# Substitutions in a minibinder against a bacterial HORMA domain-containing protein

The target was a bacterial HORMA domain-containing protein.

Target sequence: MSTLVSVNTYTHSVTYVTDQMLRSLKYIIVNTGLNPENFVGEWSSYELAVKTWLQSRHLKKVVLEVVSPAGNLVTRTDFDIDYSYGDGEGSMWVDTDALKFAIAKFGIYPSSCTYNIKLLNSPGRPDVEGWGACTFLSTEGYIKQSLGTTIGTNSIGASASYWRKN

Starting binder sequence: SLSEPIEELIRRLPPDKQRLYRQMLERIEEAYRSGRISREKYERIMREMERLLEEYAERAERGEDLEIYIRLWRMLLGQ

Predicted structure:
Amino acid sequence: MSTLVSVNTYTHSVTYVTDQMLRSLKYIIVNTGLNPENFVGEWSSYELAVKTWLQSRHLKKVVLEVVSPAGNLVTRTDFDIDYSYGDGEGSMWVDTDALKFAIAKFGIYPSSCTYNIKLLNSPGRPDVEGWGACTFLSTEGYIKQSLGTTIGTNSIGASASYWRKN
Amino acid sequence: SLSEPIEELIRRLPPDKQRLYRQMLERIEEAYRSGRISREKYERIMREMERLLEEYAERAERGEDLEIYIRLWRMLLGQ
């Protein structure tokens, strides 16, 4: 019985964090005036990748890069995964107010901006169709600001940060 | 004009949403002015935007407010 409860608890945490991660990305994309269609149209692909790599414990970071027409970083939002997270009795929660704070700093992006969502994994991650190697845009000259943990479960947490130039 | 009823509905939105939907209205108007969308498509989007914003509070109570924004983008980008 305890083994079955433990397995279900981790799988439930994976499902919850996957859903809240995608909802957090959607919330940021919509509320900063970016075109949501690339993200929403590929929802199943993002869901599969995040879920697979959380389940295998390889996902380290989910990154939203907002990009100028020149190909330079405008802002970046990171979600760092913590597999040692646990605050007790299996509560599952999300902090949307922290995201509102970041959105207030970003404002509404110019219509010419695009975005990429990049997933950083530890070595040995399972392959997921449609996903390959990528690199992050340079953050030289950017300042990183922590928002703290924004998604929590009894086994997995995600902490948000954003990067702005100054 | 078609924008006047929408501008009135936008003023009734929460402050953070007013900026968002004002920018969407500007995108639709600019797309029409620049010839990227036809008069027929422009009218269709504007009528739908008015209808969706009239329902904003009810949809927001159900957690469906982001879907309004997404639907307008889909209409703007679609055939």

All structures and binding outcomes described here were computed predictions, and none was measured experimentally.

## 1. Position 74

The first trial substituted R to N at position 74, in helix 4 of the binder, where the arginine had packed against target E37 and formed a salt bridge with it. What the substitution did, in essence, was reduce predicted binding, so the starting design remained the parent, the best design so far. The variant could not be placed confidently on the target. Losing the charge pair may have mattered in this parent, as may the poor tendency of asparagine to form helices.

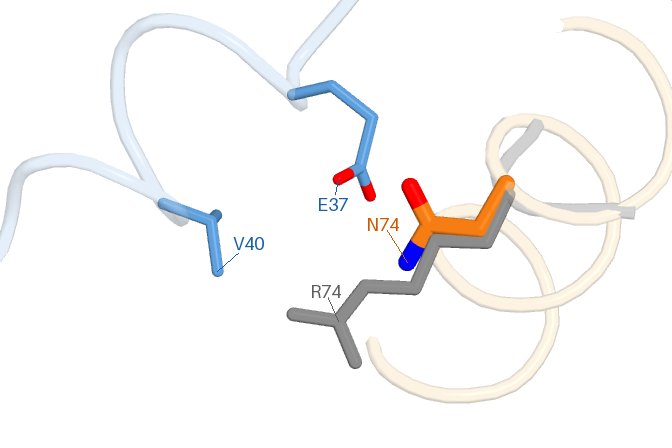
R to N at position 74 with target E37 and V40, showing the old side chain in gray, the new one in orange and target residues in blue. Here and below, any dashes link polar atoms that lie close in one sampled model; the discussion ignores those that don't recur across predictions.

## 2. Positions 70 and 73

Two helix 4 substitutions came together, I to D at position 70 and W to V at position 73. The isoleucine had rested on target K26, V30 and P36, and the tryptophan on target N35 and P36. Incorporating both was predicted to reduce affinity sharply, and the parent was kept. No reliable pose emerged. A charge against a largely nonpolar patch, the loss of a broad ring, or both could have been responsible.

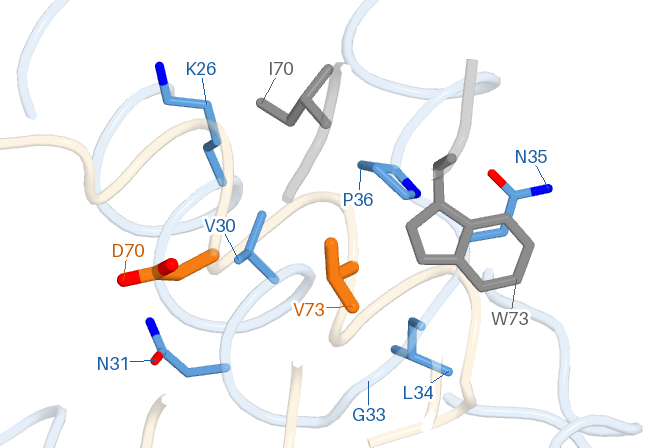
I to D at position 70 and W to V at position 73, with target residues including K26, V30, N35 and P36.

## 3. Positions 17 and 27

In helix 2, K to T at position 17 accompanied R to W at position 27. The lysine had hydrogen-bonded to target N31, while the arginine had bonded to the backbone of target G33 and lain against S111. The pair severely compromised modelled affinity and was dropped. The binding geometry was uncertain, but threonine may have been too short, or tryptophan too bulky and rigid, to preserve those polar contacts.

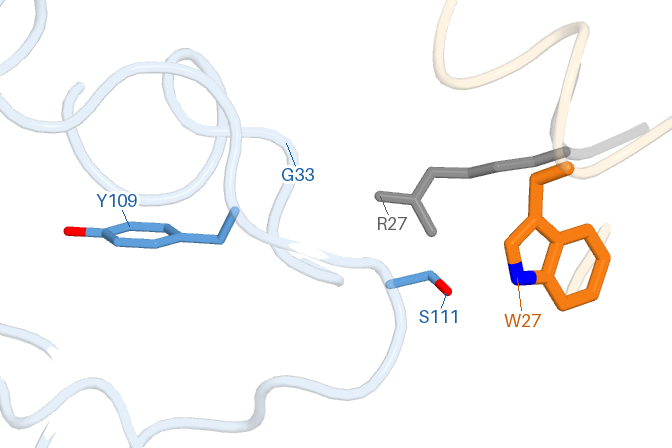
R to W at position 27, with target G33, Y109 and S111.

## 4. Position 73

This trial made W to V at position 73 alone, removing the ring that had covered target N35 and P36. With valine, the binder was predicted to hold the target far less firmly, and the parent stood. There was no dependable pose, but a small branched side chain probably could not replace the flat face of tryptophan against proline. This substitution thus sufficed for a large loss, leaving the role of the aspartate in trial 2 unresolved.

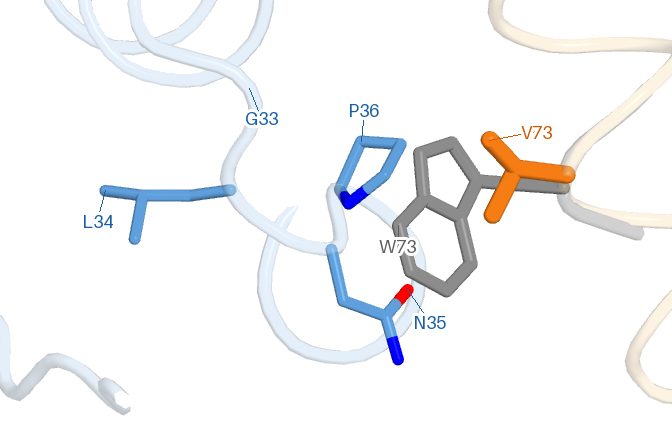
W to V at position 73, with target G33, L34, N35 and P36.

## 5. Position 67

The substitution E to K at position 67 reversed the charge of a helix 4 residue that had formed a salt bridge with target K26. Its effect was to reduce predicted binding greatly, and it was not retained. Although the complex was not modelled with confidence, repulsion between the new lysine and target K26 offered a plausible explanation.

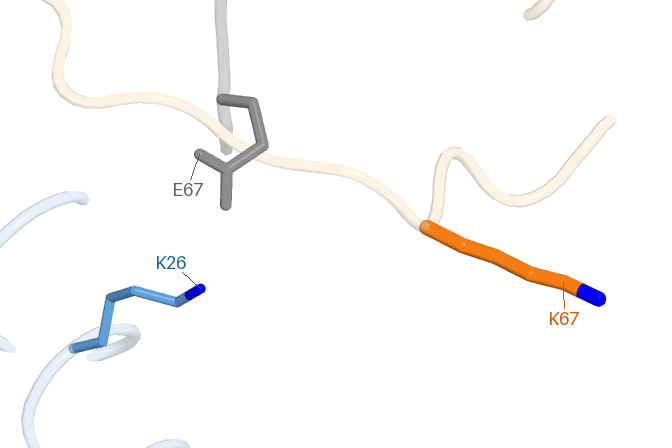
E to K at position 67, with target K26.

## 6. Positions 70 and 77

Helix 4 received I to M at position 70 and L to H at position 77. The isoleucine had contacted target K26, V30 and P36, and the leucine target E37. Incorporating the pair lowered computed affinity steeply, leaving the parent in place. No trustworthy pose was found. Flexible methionine may have fitted less snugly than isoleucine, or histidine may have been poorly accommodated, and the trial could not separate these effects.

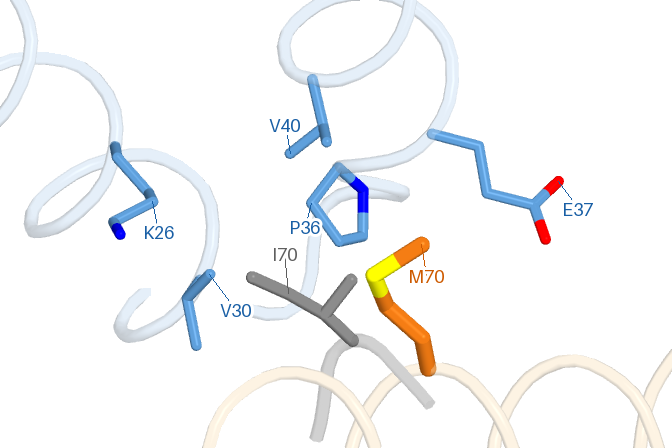
I to M at position 70, with target K26, V30, P36, E37 and V40.

## 7. Position 23

The substitution Q to A at position 23 shortened a helix 2 side chain that had leaned on target I108. It boosted predicted affinity greatly, and the variant became the parent.

Alanine still touched target I108. Binder R27 gained packing against target G33 and a hydrogen bond to the backbone of target Y109, and binder Y69 reached target P36. Meanwhile, binder K17 lost its hydrogen bond to target N31, binder L66 its contact with target Y27, and binder E67 its salt bridge. A small, helix-favoring residue may have let helix 2 settle better against the target loop around I108. That the salt bridge could lapse here also suggested that the charge reversal in trial 5 had done more than remove it.

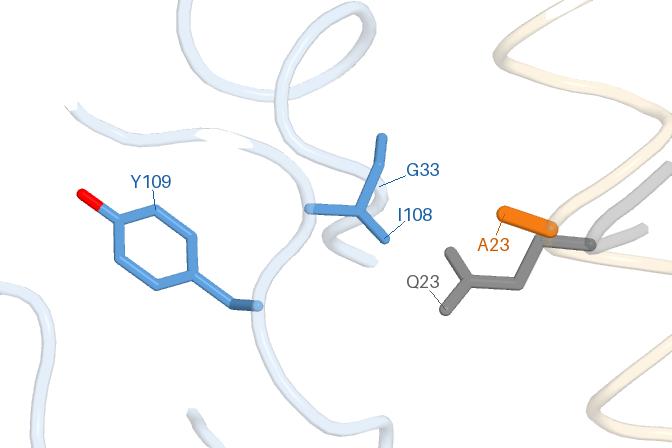
Q to A at position 23, with target G33, I108 and Y109.

## 8. Positions 71 and 74

This trial combined R to L at position 71 with R to A at position 74, both in helix 4. Binder R71 had made no persistent target contact, whereas R74 had paired with target E37. With both substitutions, the binder was predicted to hold the target about as firmly, and the parent was unchanged.

Neither new residue engaged the target steadily. Binder K17 and L66 recovered their contacts with target N31 and Y27, binder L20 replaced R19 and A23 against target I108, and binder R27 stopped packing against target G33. The salt bridge to target E37 therefore seemed dispensable in this background, perhaps because other contacts compensated.

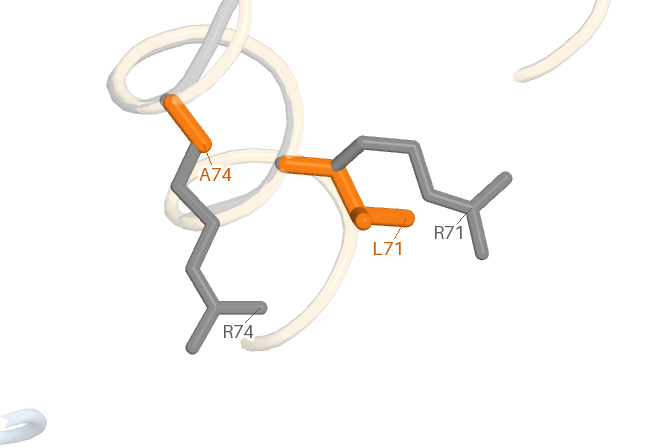
R to L at position 71 and R to A at position 74, with no target residue near enough to be drawn.

## 9. Positions 69 and 79

Here Y to S at position 69, in helix 4, was paired with Q to Y at position 79, in the terminal loop. The original tyrosine had hydrogen-bonded to the backbone of target G33 and packed against P36, while the glutamine had no lasting target contact. The pair badly compromised predicted affinity and was set aside. The pose was unresolved. Lost packing at position 69 was a plausible cause, although an effect of the new terminal tyrosine could not be excluded.

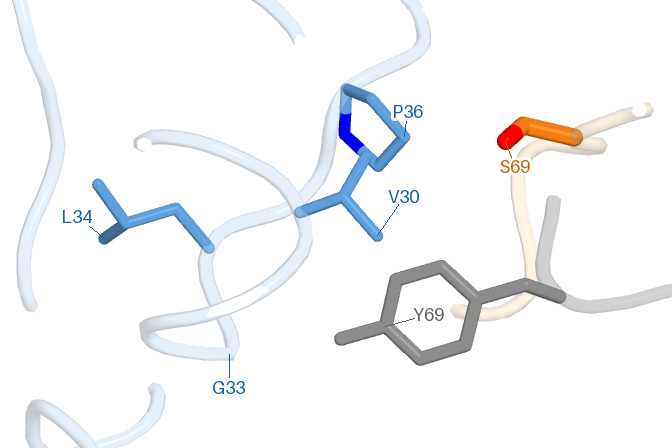
Y to S at position 69, with target V30, G33, L34 and P36.

## 10. Position 70

The substitution I to R at position 70 replaced a residue that, in this parent, lay against target P36 and E37. What it did was cut predicted binding drastically, so isoleucine stayed. No convincing complex was obtained. A long, charged side chain probably suited this closely packed site much less well than a compact hydrophobic one.

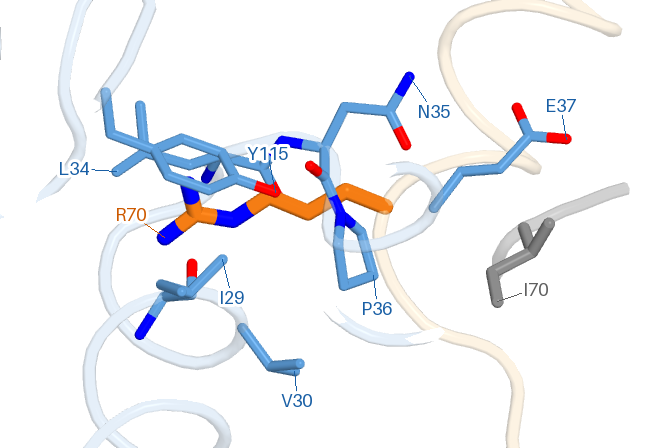
I to R at position 70, with target residues including V30, P36 and E37.

## 11. Positions 16 and 70

This trial joined D to H at position 16, in helix 2, with I to T at position 70. The aspartate had only grazed target N31, while the isoleucine had packed against target P36 and E37. Incorporating both reduced expected affinity by a wide margin, and neither was kept. The binder's placement was uncertain. Threonine is branched like isoleucine but smaller and polar, so weaker packing was a reasonable inference, though the histidine may also have contributed.

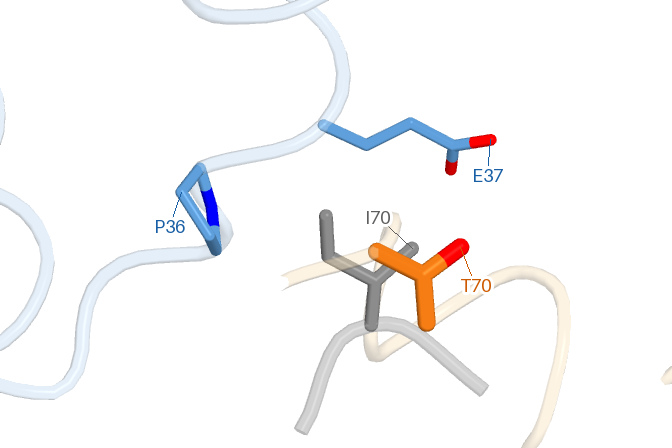
I to T at position 70, with target P36 and E37.

## 12. Positions 70 and 74

Next, I to T at position 70 was combined with R to A at position 74, altering both the residue on target P36 and E37 and the arginine paired with E37. The double substitution heavily compromised modelled affinity, and the parent was retained.

The binder adopted a different pose. Its T70 hydrogen-bonded to the backbone of target I117, made a backbone-to-backbone bond with target G132 and touched target C134, while its A74 found no steady partner. Since alanine had been tolerated in trial 8, suspicion fell on the threonine, although it was never tested alone. The new hydrogen bonds probably reflected displacement from the original site.

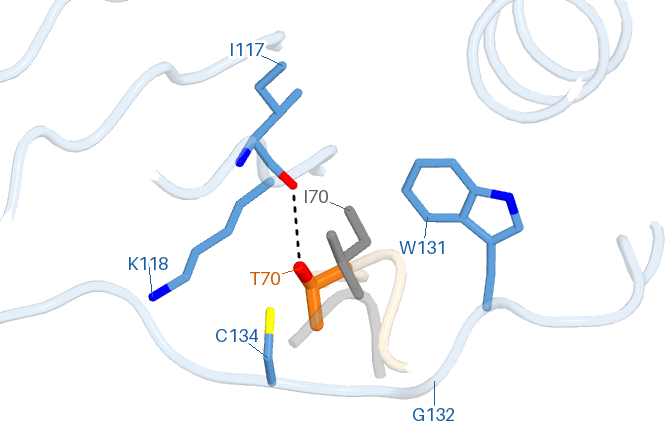
I to T at position 70, with target I117, K118, W131, G132 and C134.

## 13. Positions 74 and 77

In this trial, R to A at position 74 came with L to T at position 77. The arginine had formed the salt bridge with target E37, and the leucine had only brushed target N35. With these substitutions, the binder was predicted to hold the target more firmly, and it became the parent.

Binder T77 hydrogen-bonded to target E37, which binder A74 scarcely reached and binder I70 no longer touched. Binder K17 regained its bond to target N31, and binder L20 packed against target N31 and I108 as binder R19 and A23 left I108. The hydroxyl may have supplied an alternative partner for the glutamate once the arginine was gone, but the gain could be assigned only to the pair.

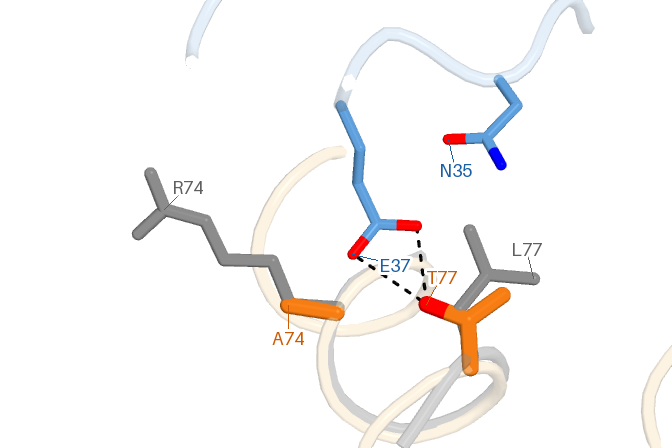
R to A at position 74 and L to T at position 77, with target N35 and E37.

## 14. Position 69

The substitution Y to L at position 69 removed a tyrosine that had contacted target V30, G33 and P36 and hydrogen-bonded to the backbone of G33 and L34. Its effect was to boost predicted binding, and it was carried forward into the parent.

Leucine kept only the contact with target V30, and binder L66 lost its contact with target K26, so the contacts did not explain the gain. Leucine may have stabilized the helix while retaining hydrophobic bulk that the serine in trial 9 had lacked.

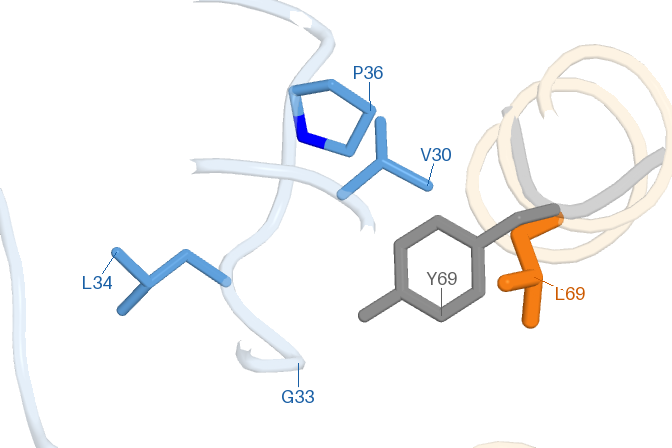
Y to L at position 69, with target V30, G33, L34 and P36.

## 15. Position 77

The substitution T to K at position 77 replaced the threonine that had hydrogen-bonded to target E37. Incorporating lysine reduced predicted affinity, and threonine was kept. The lysine only skimmed target N35 and E37 and formed no salt bridge. Opposite charge was apparently insufficient, perhaps because a long, flexible side chain was less well placed than a short one bearing a hydroxyl.

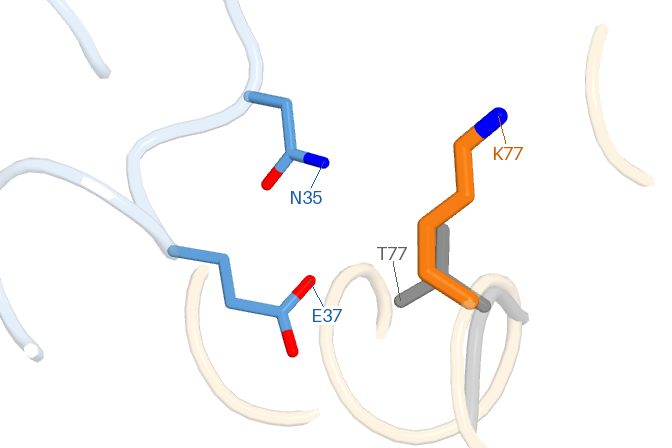
T to K at position 77, with target N35 and E37.

## The resulting design and the target's preferences

The best design overall was that of trial 14, with a confidently modelled interface and far better predicted binding than the start. It carried Q to A at position 23, Y to L at position 69, R to A at position 74 and L to T at position 77.

Final binder sequence: SLSEPIEELIRRLPPDKQRLYRAMLERIEEAYRSGRISREKYERIMREMERLLEEYAERAERGEDLEILIRLWAMLTGQ

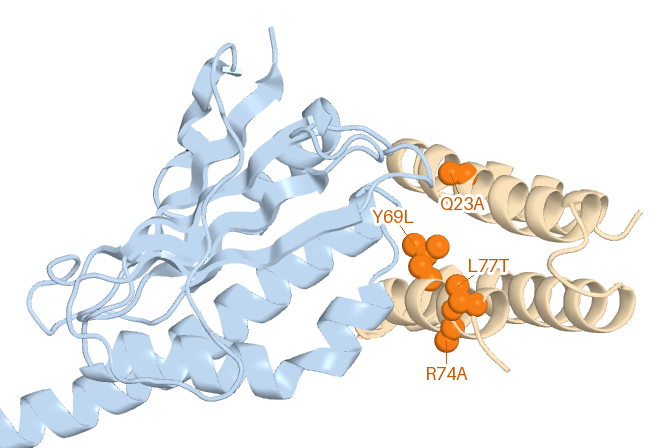
The whole final complex, with the target in pale blue, the binder in pale orange and side chains that differ from the start as orange spheres.

The predictions favored a hydrophobic face on binder helix 4, formed by L66, L69, I70 and W73, against target Y27, V30 and the loop from L34 to P36. Single substitutions supported a broad aromatic ring at position 73 and leucine over tyrosine at position 69, and every variant lacking isoleucine at position 70 fared far worse. On helix 2, small alanine was preferred to glutamine at position 23, with binder L20 covering target N31 and I108.

Around this center, the favored design placed polar partners: binder K17 for target N31, binder R27 for the backbone of target G33 and Y109, binder E67 for target K26, and binder T77, accompanied by A74, for target E37. The predictions argued against shrinking position 73, placing charged or polar residues at position 70, introducing lysine at position 67 or 77, and using asparagine at position 74.